# Reshaping a minibinder against an SCP-2 sterol transfer family protein

A methionine on a surface helix marks this binding site, with a phenylalanine beside it and an arginine in the loop that follows. The target is an SCP-2 sterol transfer family protein from Streptomycetaceae, or possibly one domain of it, and the binder is a helical protein of 90 residues.

Target sequence: MADSGSELGELDFEQVTPEKFAQLVKRTPAKEITALMRGELRARVLSEVFSRMERQFRPENAGSLNAVIRWEVTGESTATWETSIADGTCTAREGAHAANPRVTLTMGDADFLKLVSGNGSPVTMFMTRKVRIAGDIGVASGLTRLFDIPKG

Starting binder: SKEENRKEVKLIADFLTKEVNKAEAKDEPPDPEHLLEALKFMYDFAKGGYGDEVVNAIKDYIKEVEIIKNDPKKLYSSLKAFLKIVYKLI

The two are predicted to dock like this:
């Protein structure tokens, strides 16, 4: 009856630690993550993850970076979000707002959750073609420096 | 961190070594666009983990790939030579 995909969909992202989120994503088979993200919970899960990404932002590692990172999460439909980094702050917004984002990252639902939970590295996921990158590769390579993502 | 950047450089070098071995085994050239993107990752991490000798070696090879990307035999041989140089430096 209970499975890790259902547990993942019920997470309270305000309370769960990055390590617990990472452990749950790690234990959840990609097929179960994909199934969760084909249901009504997808929009809520994405919103919660991007809200958490704002809190995981490391301004001390951003220097003077002024950039919009566009995220295209593919699946049943393509969800577009933007993280805008400027003046040591990060704001996530749903939709395509910037005329010229510094970089656009495209990946599937399961790969997205693996990336943001620390269960995959941007380098490895790019080299195995799980993440497509259009634009500034240097910004993409710095994701784990910019955000406090567990490393294991 | 400097250590994390060095790990990523080694990871990319190891990946490219596997790719050149696959290319040789399959008699299929490396994909030049994918190679360039991997090298640009390597360059970015090298700036945070190594000195100018490593950084410039990668930068110079990126320029070379842009010139030879339509010549599969040169891509293959240059990548092998580049990896030999990089492994000596890191």
């Amino acid at each position: 009856m209970a499975d890790s995909g259902s547990e993942l969909g019920e997470l309270d992202f305000e309370q769960v630690t990055p390590e617990k989120f990472a452990q749950l994503v790690k234990r959840t088979p990609a097929k179960e993550i994909t199934a969760l993200m084909r249901g009504e919970l997808r929009a809520r899960v994405l919103s919660e993850v991007f809200s958490r990404m704002e809190r995981q932002f490391r301004p001390e590692n951003a220097g003077s970076l002024n950039a919009v990172i566009r995220w295209e999460v593919t699946g049943e439909s393509t969800a577009t979000w933007e993280t805008s980094i400027a003046d040591g702050t990060c704001t996530a917004r749903e939709g395509a707002h910037a005329a010229n984002p510094r970089v656009t990252l495209t990946m599937g639902d399961a790969d997205f959750l693996k990336l943001v939970s620390g269960n995959g590295s941007p380098v490895t996921m790019f080299m195995t073609r799980k993440v497509r990158i259009a634009g500034d590769i240097g910004v993409a390579s710095g994701l784990t420096r910019l955000f406090d993502i567990p490393k294991g | 961190s400097k250590e994390e950047n060095r790990k990523e450089v080694k990871l990319i070098a190891d990946f490219l070594t596997k790719e050149v071995n696959k290319a040789e085994a399959k008699d299929e050239p490396p994909d030049p666009e994918h190679l360039l993107e991997a090298l640009k990752f390597m360059y970015d991490f090298a700036k945070g983990g190594y000195g100018d000798e490593v950084v410039n070696a990668i930068k110079d090879y990126i320029k070379e790939v842009e010139i030879i990307k339509n010549d599969p035999k040169k891509l293959y041989s240059s990548l092998k030579a580049f990896l030999k140089i990089v492994y000596k430096l890191i």

All structures and outcomes here come from comparing computed models of the interface, not from measurement. Each candidate makes one swap in the working design, the best binder so far, and only improvements are carried forward.

## I12M

Ile12, in the binder's first helix, rests against target Val123 and Met127. Looking at I12M, the predicted binding verdict is unfavorable. The candidate has no reliable placement on the target, so its contacts are unknown. Compact, branched isoleucine may fit here better than a longer, flexible chain.

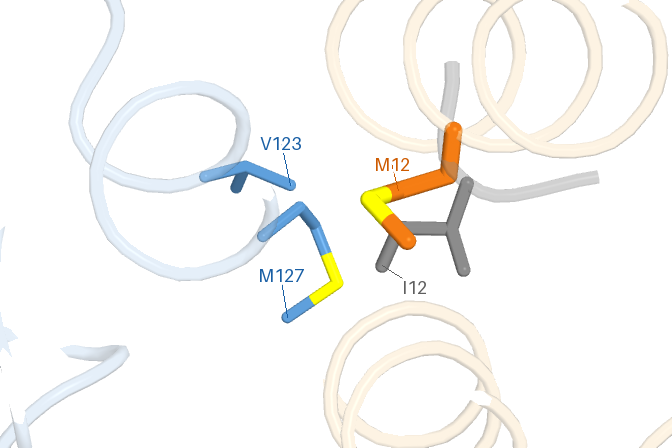
The I12M swap near target Val123 and Met127, with the old side chain gray, the new one orange and target residues blue. Throughout, dashed lines are the polar contacts of just the one model drawn; the text follows the consensus of the predictions, so the two can differ.

## L11E

Next door, binder Leu11 only grazes target Val123, Thr124 and Met127. After L11E, the binder is expected to hold on about as tightly as the working design does. Glutamate brushes target Ser121 and Thr124, while binder Glu4 gains a salt bridge to target Lys151. The position seems peripheral enough to tolerate a charge.

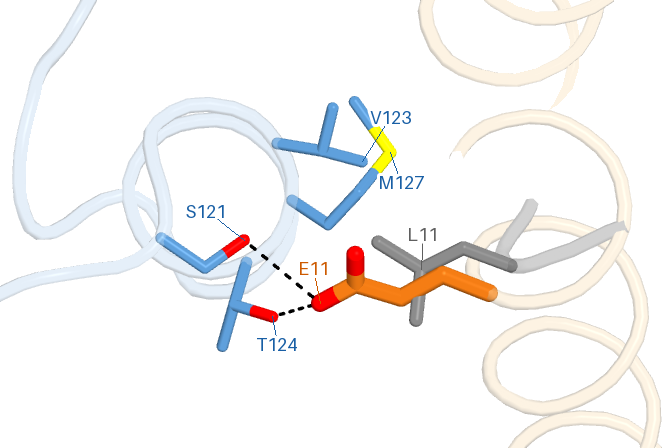
L11E beside target Ser121, Val123, Thr124 and Met127.

## H34D

His34, in the binder's second helix, lies against target Phe126, Met127 and Arg129 and hydrogen-bonds to the Met127 backbone. The H34D mutant is predicted to bind far less avidly than the working design. No dependable bound arrangement emerges. Aspartate is probably too short and too polar to replace the ring.

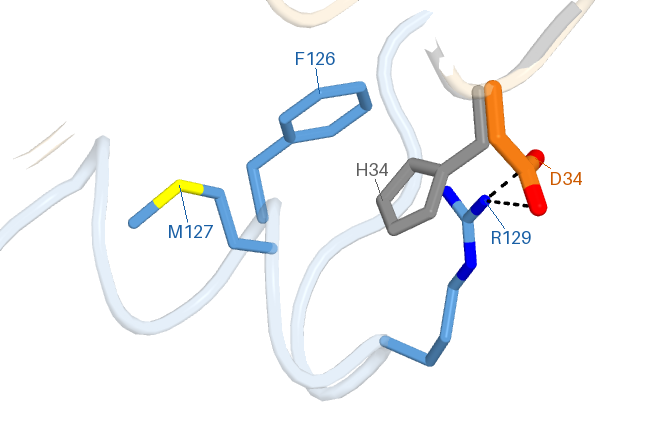
H34D with target Phe126, Met127 and Arg129.

## F41H

Farther along that helix, binder Phe41 covers target Val123, Phe126, Ile133, Ile137 and Ser141. For F41H, the computed verdict on binding is strongly unfavorable. The complex cannot be modelled with confidence. Burying histidine's polar nitrogens in this mostly hydrophobic patch is likely costly.

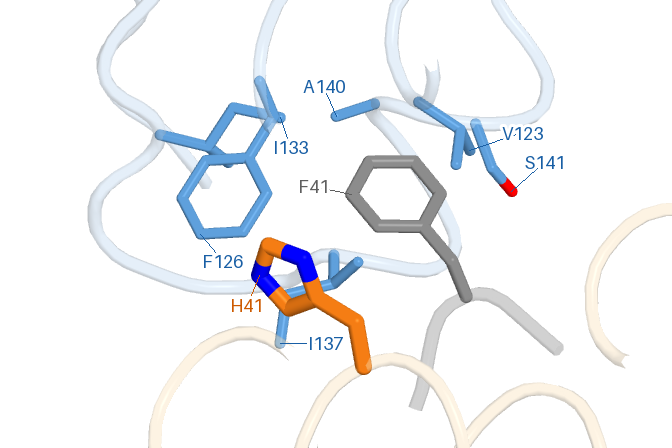
F41H among target Val123, Phe126, Ile133, Ile137 and Ser141.

## F41M

The same Phe41, on the same patch, now becomes methionine. After F41M, the modelled binder holds the target more tightly than the working design does, and the swap is kept. Met41 meets target Phe126, Met127 and Ile137, and binder Glu8 gains contact with target Val123. Methionine preserves the nonpolar character that histidine gives up, and it may settle in more easily than a rigid ring.

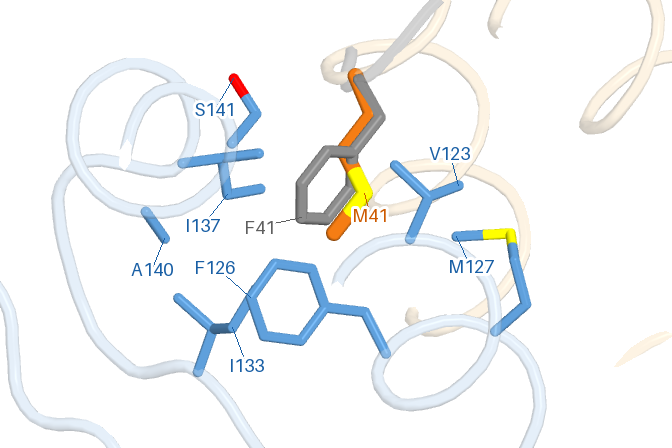
F41M among target Val123, Phe126, Met127, Ile133 and Ile137.

## A38I

Binder Ala38, in the second helix, touches target Met127. The A38I mutant is expected to bind more avidly, so it becomes the working design. Isoleucine reaches both Phe126 and Met127. Binder His34 also picks up contact with target Phe126, while binder Lys40 loses target Ile137. The larger side chain plausibly fills space that alanine leaves empty.

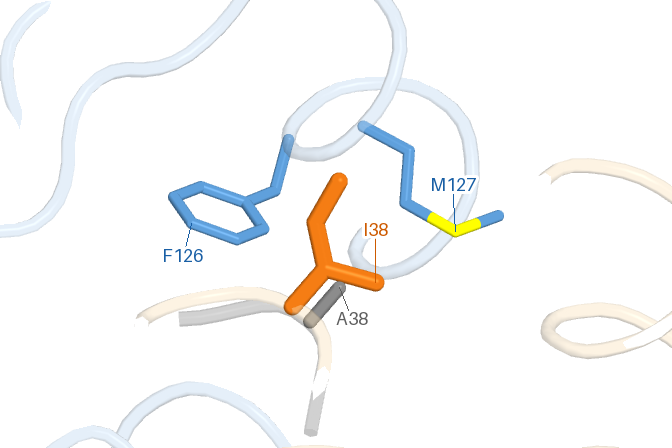
A38I next to target Phe126 and Met127.

## D52K

Asp52, in the binder's third helix, makes no lasting contact with the target. Looking at D52K, the predicted binding verdict is neutral. Lysine finds no steady partner either, so the charge reversal is probably too remote to matter.

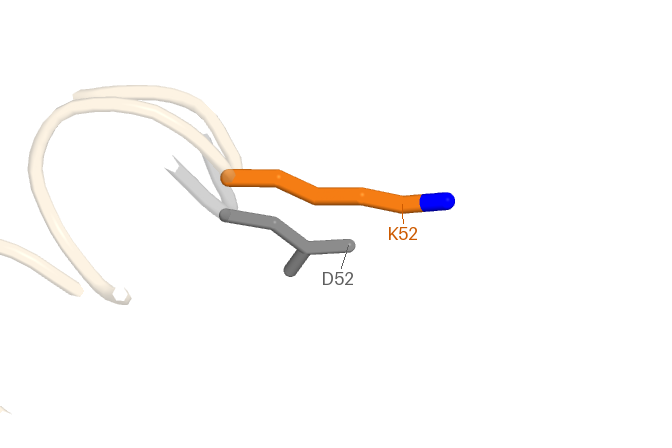
D52K, with no target residue near enough to draw.

## H34Y

Binder His34 sits against target Phe126 and Arg129, still bonded to the Met127 backbone. After H34Y, the computed grip is far looser than that of the working design. Tyrosine keeps the hydrogen bond and touches Met127 and Arg129, but loses Phe126. Binder Leu11 gains contact with target Met127. Since both a smaller and a larger replacement fare badly, this spot appears to need histidine's particular size and shape.

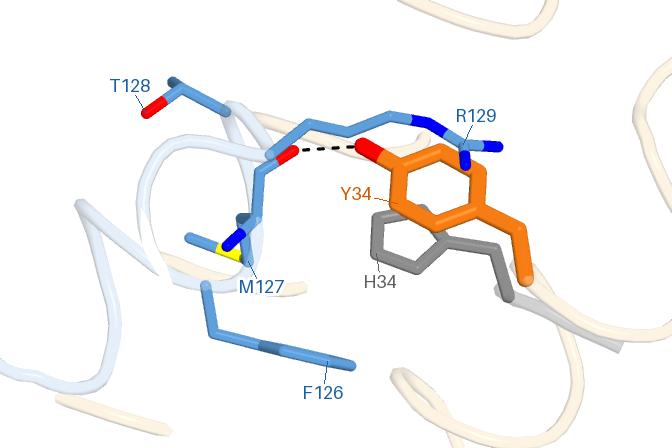
H34Y with target Phe126, Met127, Thr128 and Arg129.

## E8D

Binder Glu8, in the first helix, skims target Val123. The E8D mutant is predicted to bind much as the working design does. Aspartate skims the same valine, and binder Asp44 gains a hydrogen bond to the backbone of target Gly138. Shortening so lightly engaged a side chain apparently costs little.

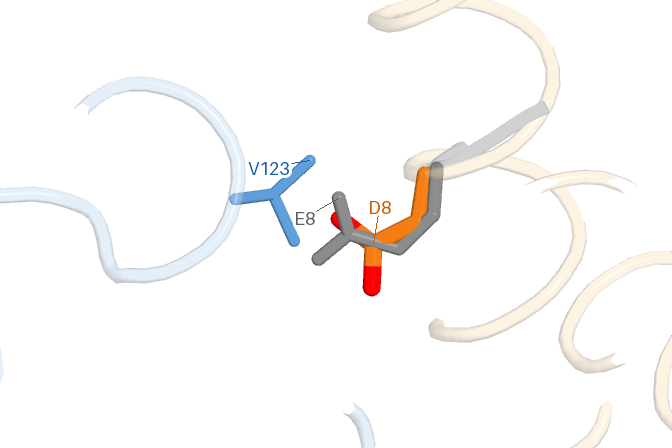
E8D near target Val123.

## F15T

Binder Phe15, also in the first helix, leans on target Met127. For F15T, the modelled effect on binding is neutral. Threonine keeps that contact, binder Leu16 joins it, and binder His34 gains a hydrogen bond to the backbone of target Phe126. These adjustments may offset the missing ring.

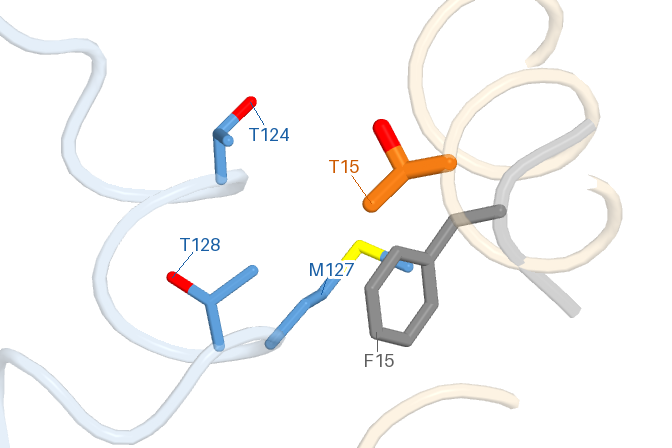
F15T beside target Thr124, Met127 and Thr128.

## E37T

Binder Glu37, in the second helix, lies across target Phe126 and Ile137. After E37T, the binder is expected to hold on about as tightly as before. Threonine touches both residues, which suggests that this contact requires neither length nor charge.

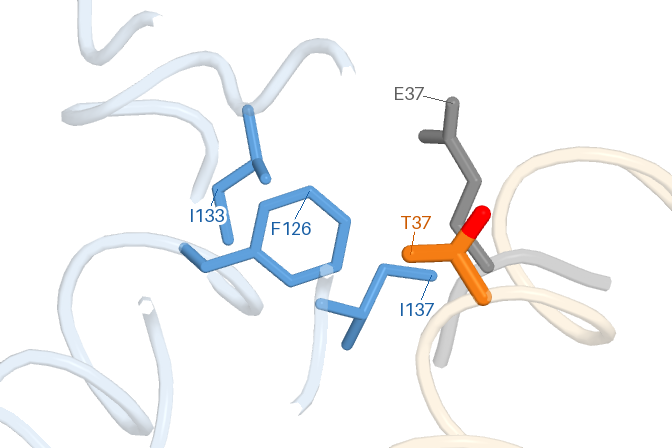
E37T with target Phe126, Ile133 and Ile137.

## E37I

Here Glu37, still against target Phe126 and Ile137, becomes isoleucine. The E37I mutant is predicted to bind about as avidly as the working design. Both contacts persist, and binder Lys40 regains target Ile137. Extra hydrophobicity alone seems to buy nothing here.

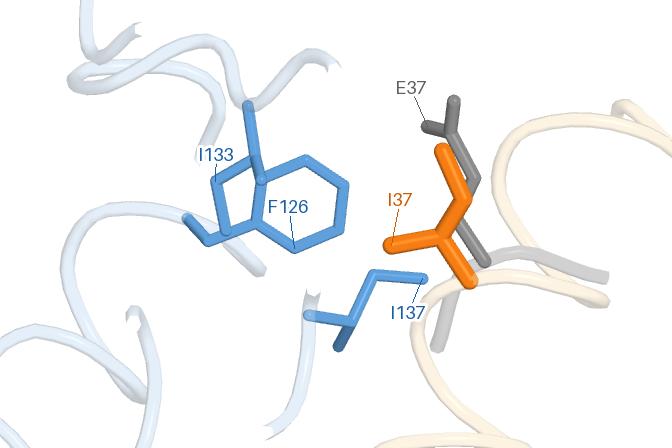
E37I with target Phe126, Ile133 and Ile137.

## F45H

Binder Phe45, late in the second helix, presses against target Val123 and Ser141. Looking at F45H, the computed binding verdict is unfavorable. Histidine hardly reaches either residue. The smaller, more polar ring probably makes a poorer cover for the valine.

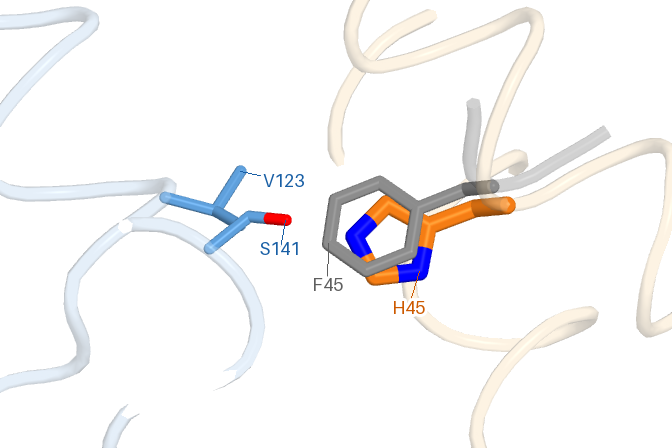
F45H near target Val123 and Ser141.

## E37Q

Binder Glu37, over target Phe126 and Ile137, now trades its carboxylate for an amide. After E37Q, the predicted hold is tighter than that of the working design, and the swap is kept. Glutamine retains both contacts and adds a hydrogen bond to the backbone of target Ile133. That bond likely explains the gain: charged glutamate and isoleucine have no side-chain donor, and threonine is presumably too short.

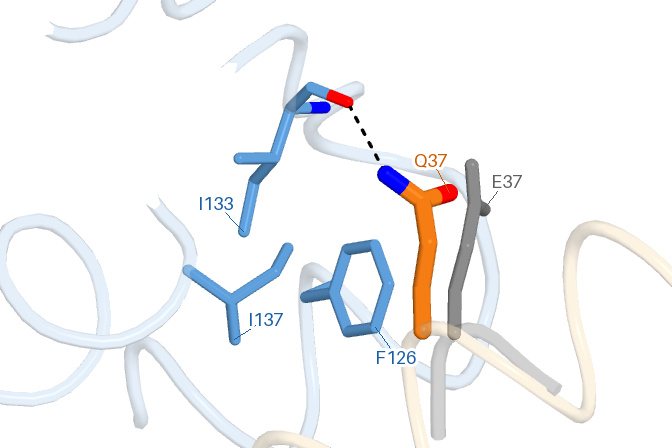
E37Q with target Phe126, Ile133 and Ile137.

## D44Y

In the working design, Asp44 of the second helix only brushes target Ile137, Gly138 and Ser141. The D44Y mutant is expected to bind more avidly and is carried forward. Tyrosine lies against target Gly138, Ser141 and Gly142. These small residues leave a flat stretch of helix that probably suits a broad ring.

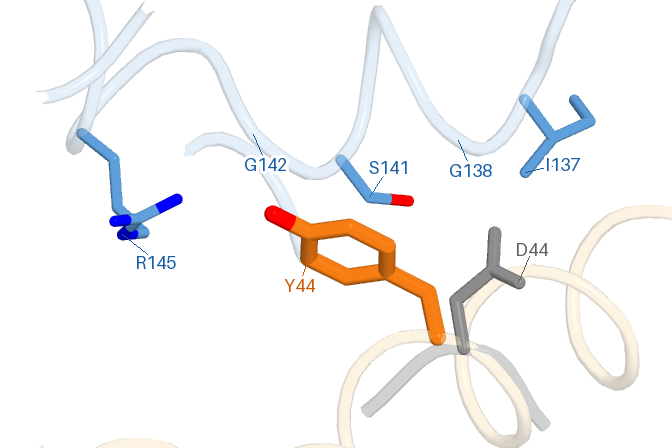
D44Y alongside target Ile137, Gly138, Ser141, Gly142 and Arg145.

## F15Y

Binder Phe15, resting on target Met127, receives a hydroxyl group. For F15Y, the predicted binding verdict is neutral. Tyrosine keeps the contact and hydrogen-bonds to the Met127 backbone, while binder Glu4 forms a salt bridge with target Lys151. The contacts do not explain why these additions bring no gain.

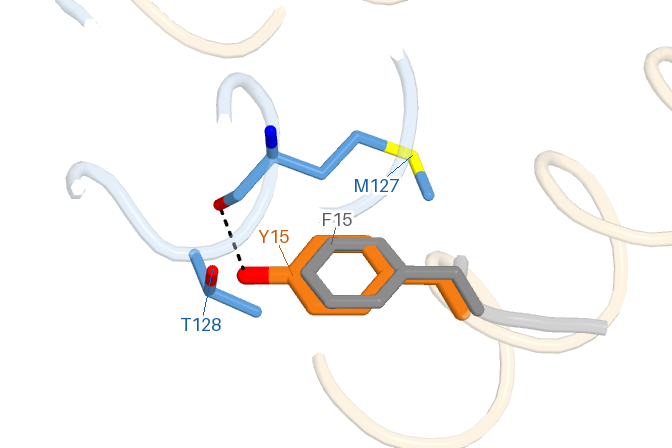
F15Y beside target Met127 and Thr128.

## The resulting design

The best design combines A38I/E37Q/F41M/D44Y. It ranks far above the start in predicted binding, and its interface is modelled with confidence.

Final binder: SKEENRKEVKLIADFLTKEVNKAEAKDEPPDPEHLLQILKMMYYFAKGGYGDEVVNAIKDYIKEVEIIKNDPKKLYSSLKAFLKIVYKLI

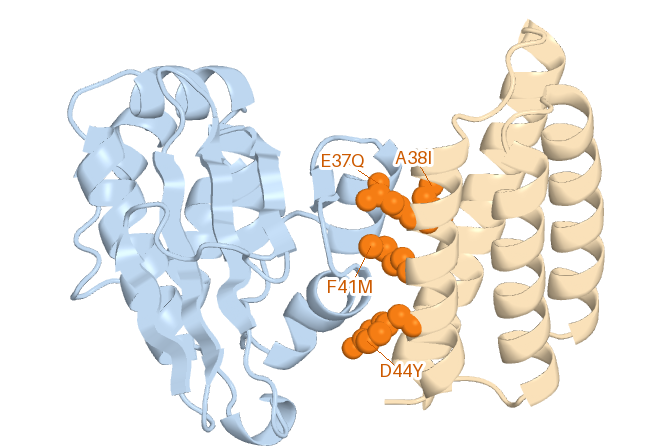
The whole final complex, with the target pale blue, the binder pale orange and side chains that differ from the start as orange spheres.

## What this target wants

The predictions favor a binder whose second helix covers the hydrophobic surface formed by target Val123, Phe126, Met127 and Ile137. On that helix they prefer histidine at 34, a long hydrogen-bond donor such as glutamine at 37, isoleucine over alanine at 38, flexible nonpolar methionine at 41, tyrosine facing the target's glycines at 44, and phenylalanine at 45. Binder Ile12 supports the patch from the first helix. Binder Asp31 pairs with target Arg129, although no swap tests its worth.

Binder positions 8, 11, 15 and 52 tolerate the swaps tried without benefiting from them. The models argue against polar histidine at 41 or 45, methionine at 12, and above all disturbing His34 or the nonpolar character of position 41.